The target, small ribosomal subunit protein bS6 from Lactobacillus, had this sequence: MTTKYEVTYIIKPDIDDEAKKAVVDKYDKLIADNGATMVESKDWGKRRFAYEINKYREGTYHIMTFTAEDANAVDEFGRLSRIDNQVLRSMTVKLDK

The starting binder, a nanobody, had this one: QVKLEESGGGSVQAGGSLRLSCAASGHTRNYYAAGWFRQVPGKEREGVARIYRDADFTWYADSVRDRFTISQDNAKNTVYLQMNSLKLEDTAIYYCTLPVEIGPGSGYYEMVWGQGTQVTVSS

Computed backbone of the complex, before any changes:
């Protein structure tokens, strides 16, 4: 059964464009390597928070939408993003109901 | 259990305005965004607008940009969609939705949907 997922992750605001691209490329590859088909991977830019997240008041929102036959991609993303010091927060939602 | 109740739909002539409301009740903490989708019978749902709860971030479909405005009142757990300059093609069932965290601190969310409210635009 194909499931559509949306992953939103927030990147530290104080890294340069090359470092940001490297983070995005890493997670785009991770999704594909774990059996998913990317639909869209889009940079929504730097946004100001209503409150601090890990001492930051802003961060770069990146949103991936992909389809998968199992949870391997979302589980591996969750594991790696949680320990990635350049990712402030991540939110994964299952879109198919 | 989070429950969503849409209201404000109805019939309006082209060029008119409507304001949709979506009241969330139940265990309403732990969502990061809210949105409106619409569906014409026989077609897939399409996203209309989204607002992020904790950031200065809104999104609109190109077909509604500059005509529709999404807003929220977090004290009332209510999301609004102001629809101006309505067109015949805006006729649809409009659904409110938001992602609710499955377990505390998990980072995994499931979409909760309202039952929908009909908007009909006539010439």
């Amino acid at each position: 059964m194909t499931t559509k997922y949306e992953v939103t992750y927030i990147i530290k605001p104080d890294i340069d464009d090359e470092a940001k691209k490297a983070v995005v490329d890493k997670y785009d590859k991770l999704i594909a390597d774990n059996g998913a088909t990317m639909v869209e991977s889009k940079d929504w830019g730097k946004r100001r928070f209503a409150y601090e997240i890990n001492k930051y008041r802003e961060g770069t929102y990146h949103i991936m939408t992909f389809t998968a036959e199992d949870a391997n991609a979302v589980d591996e993303f969750g594991r790696l993003s949680r320990i990635d010091n350049q990712v402030l927060r991540s939110m994964t939602v299952k879109l198919d109901k | 259990q989070v429950k969503l109740e849409e209201s404000g739909g109805g019939s309006v002539q082209a060029g008119g305005s409507l304001r949709l409301s979506c009241a969330a009740s139940g265990h309403t903490r732990n969502y990061y965004a809210a949105g409106w989708f619409r569906q014409v019978p026989g077609k897939e749902r399409e996203g209309v607008a989204r607002i992020y709860r904790d950031a200065d971030f809104t999104w609109y479909a190109d077909s509604v940009r500059d005509r529709f405005t999404i807003s929220q009142d977090n004290a009332k757990n209510t999301v609004y969609l102001q629809m101006n300059s309505l067109k015949l093609e805006d006729t649809a069932i409009y659904y409110c939705t938001l992602p609710v965290e499955i377990g505390p601190g998990s980072g995994y969310y499931e979409m909760v949907w309202g039952q929908g409210t009909q908007v009909t635009v006539s010439s």

The site lay mainly on the target's strands and neighbouring loops. The binder's CDR2 met the region around target W44, R47, Y51 and Y61, while CDR3 ran along target M91 to V93 and reached helix residue V74. Numbering is sequential along each chain, rather than by an antibody scheme. No experiment backs these structures or binding outcomes; all are predictions. Every variant was built from, and compared with, the best design so far, which I call the parent sequence.

We began in CDR3 with G103→S and Y108→R, and the variant came out ahead in the prediction. Y108 had touched target T92 and hydrogen-bonded to the backbone of V74. Arginine lay against both and added a salt bridge to target D75. Position 103 had no lasting contact either way, so the charge pairing seemed the likelier cause, though it was not tested alone. Both changes entered the parent sequence.

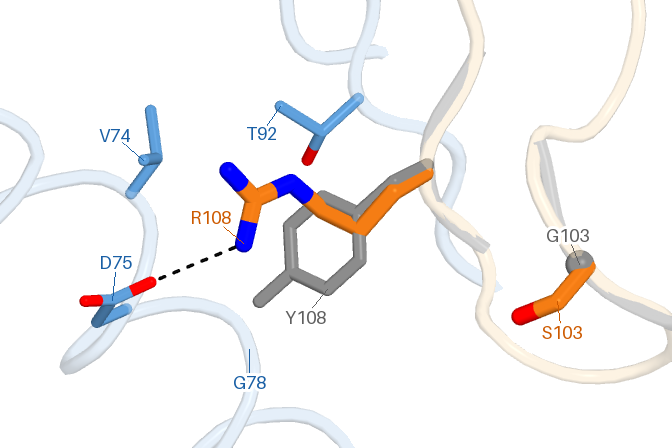
Y108→R and G103→S with target V74, D75 and T92; in the close-ups, old side chains are gray, new ones orange and target residues blue. Throughout, dashed lines are the polar contacts of just the one model drawn; the discussion ignores those that don't recur across predictions.

With Y32→K, F57→V and W59→M, predicted binding was weaker. In CDR1, Y32 had rested on target M91, whereas lysine put a positive charge near target R89. In CDR2, F57 had spanned target W44, R47, Y61 and I63, but valine reached only R47 and Y61. M59 touched W44, Y61 and I63, perhaps too little compensation for the repulsion and the lost ring. The changes were dropped.

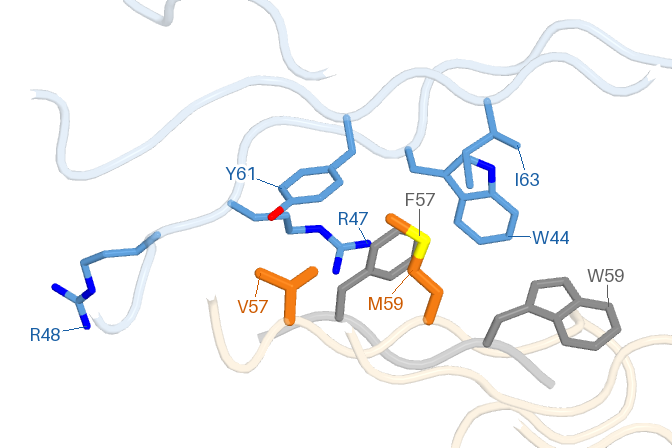
F57→V and W59→M beside target W44, R47, Y61 and I63.

Next came A55→Y with F57→V, a pair predicted to bind far worse. No reliable docking emerged, so there were no new contacts to read. Both original residues had touched target Y61, and tyrosine may have crowded that spot while valine underfilled the space beside it.

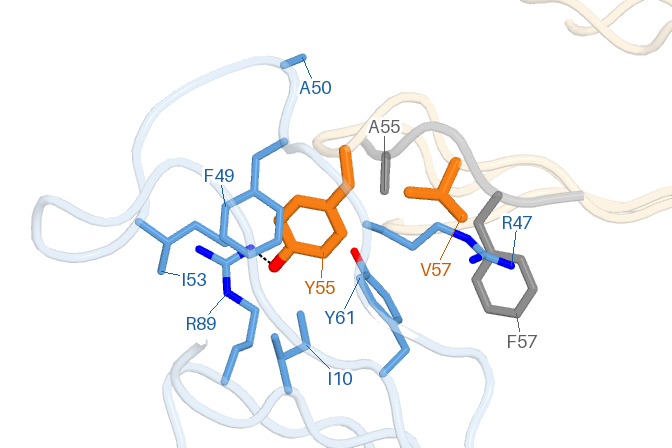
A55→Y and F57→V near target R47, F49 and Y61.

For Y32→D and F57→Y, the predicted effect was strongly negative, and the binder's placement was again uncertain. Aspartate would make a poor partner for the nonpolar target M91, and tyrosine would bring a hydroxyl into the largely hydrophobic surroundings of F57. Either could have been responsible.

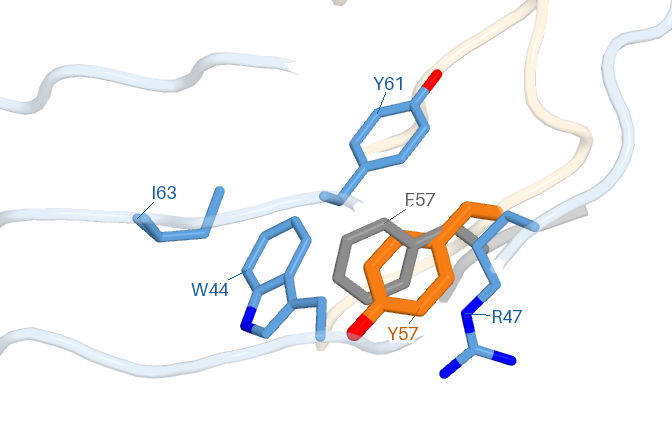
F57→Y among target W44, R47, Y61 and I63.

Combining R50→Y, G107→M and Y109→L left the variant far behind in the prediction, without a dependable model of the complex. R50 had formed a salt bridge with target E6, which tyrosine could not replace. G107 and Y109 had paired backbone to backbone with target T92, and Y109 had also covered M91 to V93. A side chain at 107 or a lost ring at 109 might have unsettled that pairing.

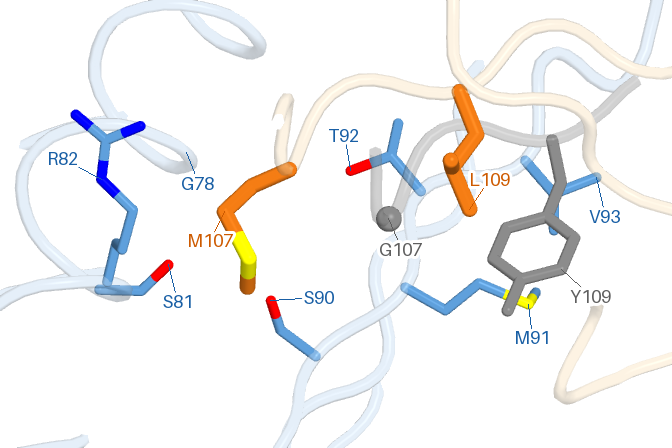
G107→M and Y109→L near target S90, M91, T92 and V93.

R108→F with Y109→L was predicted to bind much worse, and no trustworthy arrangement was found. Phenylalanine could not keep the salt bridge to target D75, and leucine offered the neighbouring strand less surface than tyrosine had. Hydrophobic character alone apparently did not suffice here.

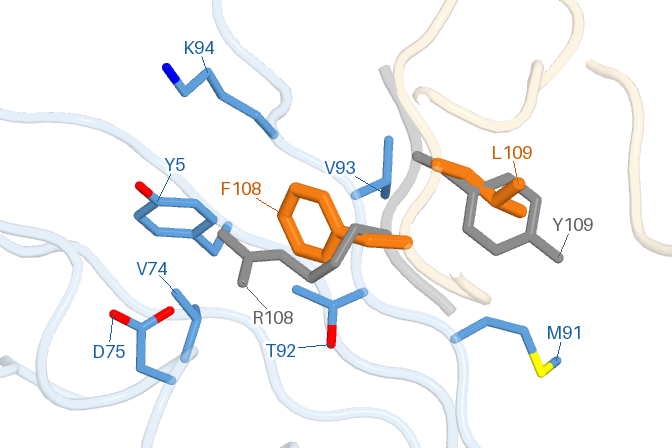
R108→F and Y109→L, laid onto the earlier design's pose, with target V74, D75 and M91 to K94.

Under D54→I, R108→Y and E110→Y, the modelled interface deteriorated sharply. Isoleucine kept the backbone bond to target A50 but lost aspartate's hydrogen bond and contact with Y51. Tyrosine at 108 returned to its original contacts, giving up target D75, while position 110 only grazed the target before and after. Binder D56 also loosened its hold on target R48, so losses in both loops probably added up.

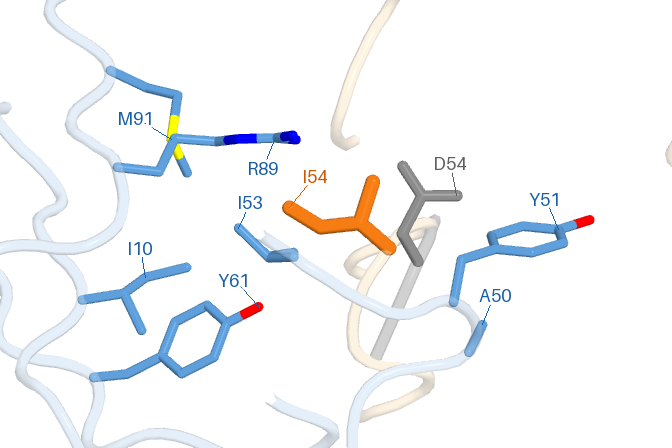
D54→I beside target A50, Y51, I53 and R89.

The single change Y52→F had a positive predicted effect. Either ring sat against target Y61, so the contacts did not explain the gain. Possibly the hydroxyl had been costly to bury there. F52 joined the parent sequence.

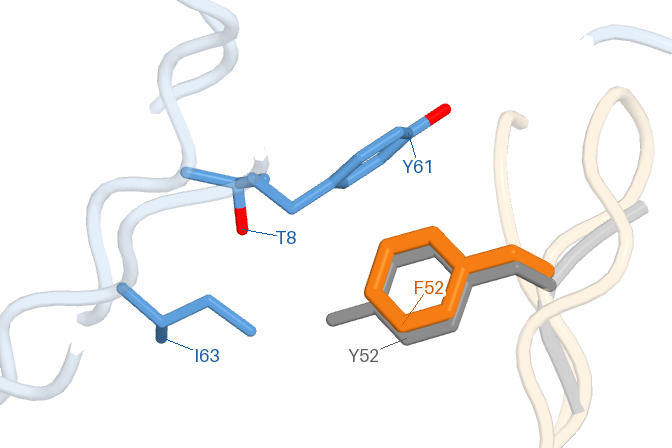
Y52→F with target T8, Y61 and I63.

With R50→P alone, predicted binding was far weaker, and the binder could not be placed with confidence. Proline removed the charge that had paired with target E6. It also restricts the backbone and lacks an amide hydrogen, so distortion of the binder may have contributed.

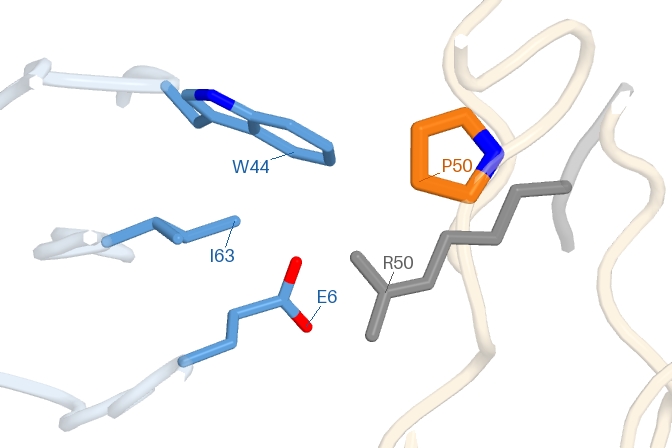
R50→P near target E6, W44 and I63.

D54→Q together with F57→I came out behind in the prediction. Glutamine bonded to the backbone of target Y51 but lost the link to A50, and isoleucine fell short of target I63. Binder F52 left target Y61, and binder D56 lost its hydrogen bonds to R48, suggesting that CDR2 had shifted as a whole.

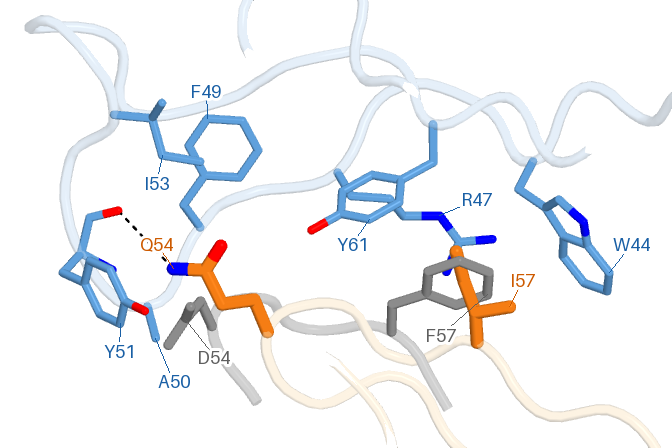
D54→Q and F57→I with target W44, R47, A50, Y51 and Y61.

When D54→Q was paired with W59→M, predicted binding was essentially unchanged. This time Q54 kept the backbone bond to target A50, lay against Y51 and I53, and hydrogen-bonded to R89 instead of Y51. Methionine touched target W44, as tryptophan had. That cast suspicion on I57 in the previous variant, but the parent sequence stayed as it was.

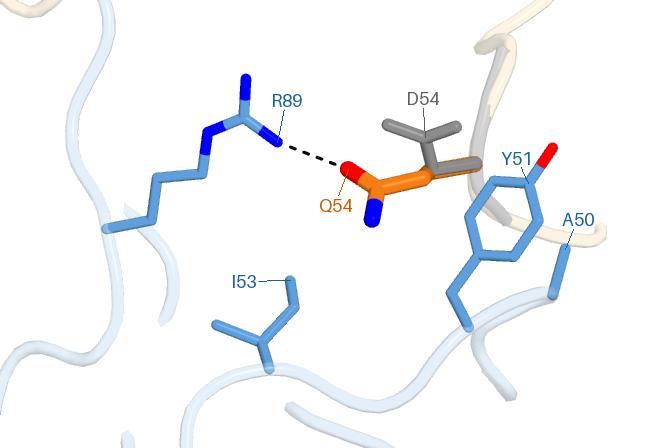
D54→Q among target A50, Y51, I53 and R89.

The trio D54→Q, F57→I and I102→V was predicted to bind worse. Position 102 had no persistent target contact with either side chain. In CDR2, the hydrogen bonds to target A50 and R48 disappeared again, and I57 again missed I63. A branched aliphatic residue seemed a poor substitute for the flat ring.

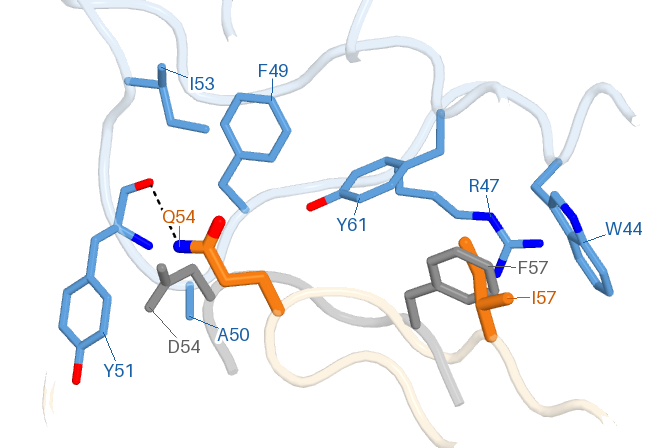
D54→Q and F57→I beside target W44, R47, F49, Y51 and Y61.

F57→N, made on its own, had a large negative predicted effect. Asparagine touched and hydrogen-bonded to target R47 but abandoned W44, Y61 and I63, and neighbouring D56 lost part of its grip on R48. The new polar bond evidently could not repay the loss of hydrophobic burial.

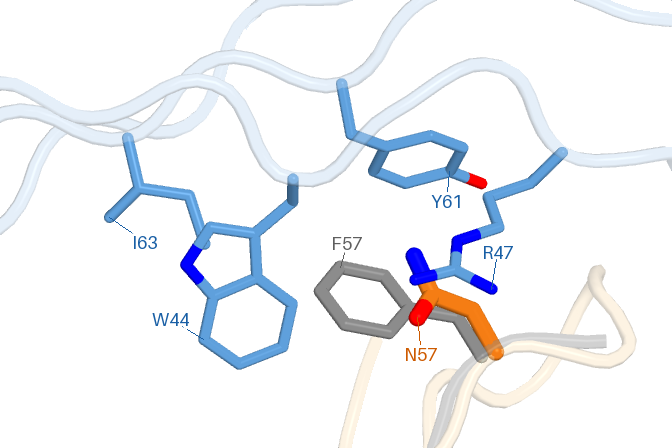
F57→N with target W44, R47, Y61 and I63.

After Y32→F and Y109→F, the modelled interface deteriorated greatly. F32 added target T8 and R89 to its M91 contact. F109 kept M91 and the backbone bond to T92, but lost its packing against T92 and V93 and its backbone bond to K94. Binder W113, in the framework, also lost a hydrogen bond to target D96. At least one hydroxyl seemed to matter, although the contacts did not show how.

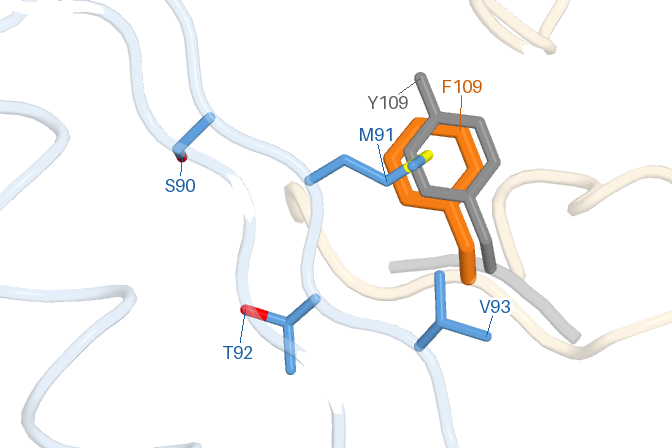
Y109→F along target S90 to V93.

Then came D54→L and Y109→E, which fell far behind in the prediction and yielded no convincing complex. Leucine's side chain could not hydrogen-bond to target Y51, and glutamate would bring a charge to nonpolar M91 and V93. Both were plausible causes.

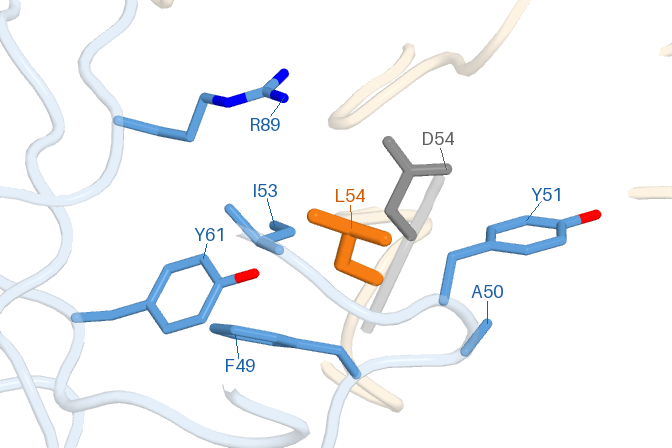
D54→L near target A50, Y51, I53 and R89.

With D54→Q, W59→M and P99→F, the modelled interface improved. Q54 kept the A50 backbone bond and hydrogen-bonded to both target Y51 and R89, while M59 reached target I63 as well as W44. Because the first two changes had been neutral together, P99→F made the difference in this background. The contacts left the reason unclear: F99 touched target V93 just as proline had, while binder M111 left V93 and Y109 lost its bond to K94. The larger ring may simply have covered V93 better. All three changes passed into the parent sequence.

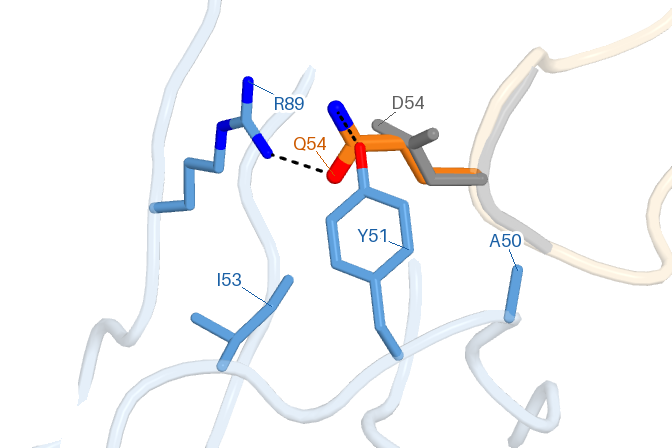
D54→Q with target A50, Y51, I53 and R89.

For F52→Y, D56→G and F99→P, predicted binding was weaker. Y52 touched target T8 and I63 in addition to Y61, and P99 still met V93. Glycine, however, lost all of D56's hold on target R48, and binder W113 parted from target D96. Since two changes also undid earlier gains, glycine could not take the blame alone. None was kept.

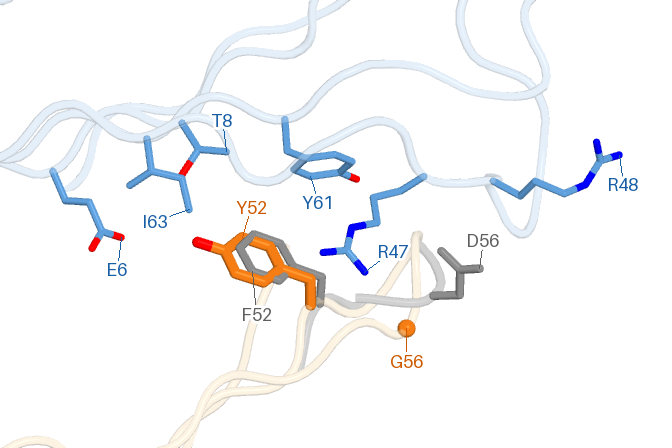
F52→Y and D56→G near target T8, R47, R48, Y61 and I63.

The best design overall carried Y52→F, D54→Q, W59→M, P99→F, G103→S and Y108→R. It was predicted to bind far better than the start, with a confidently modelled interface.

Its sequence was: QVKLEESGGGSVQAGGSLRLSCAASGHTRNYYAAGWFRQVPGKEREGVARIFRQADFTMYADSVRDRFTISQDNAKNTVYLQMNSLKLEDTAIYYCTLFVEISPGSGRYEMVWGQGTQVTVSS

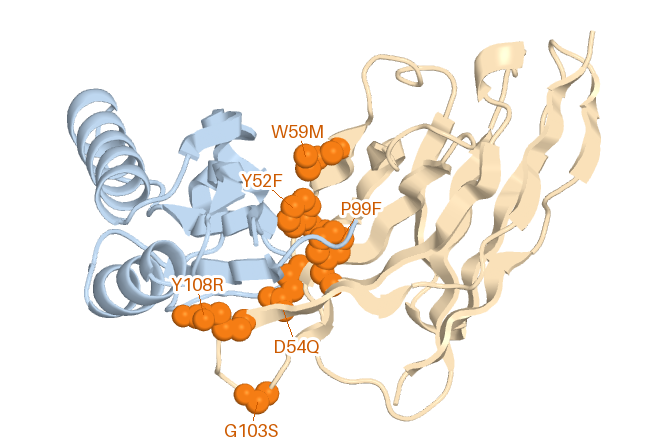
The whole final complex, with the target pale blue, the binder pale orange and side chains that differ from the start as orange spheres.

So what did this target want? In CDR2, the predictions favored phenylalanine at 57, spread across target W44, R47, Y61 and I63, with F52 and a small A55 against Y61, and methionine or tryptophan at 59 against W44. Around this hydrophobic core they favored R50 opposite target E6, D56 along R48, and a hydrogen-bonding glutamine or aspartate at 54 beside Y51.

In CDR3, the preferred pattern was G107 and Y109 paired with the backbone of target T92, a positive R108 facing D75, and an aromatic F99 on V93, while Y32 of CDR1 covered M91. The predictions argued against smaller or more polar residues at 57 and against giving up either salt bridge. They also counselled caution over aliphatic residues at 54 and replacing the tyrosine at 32 or 109, though those changes were only ever seen in combination with others.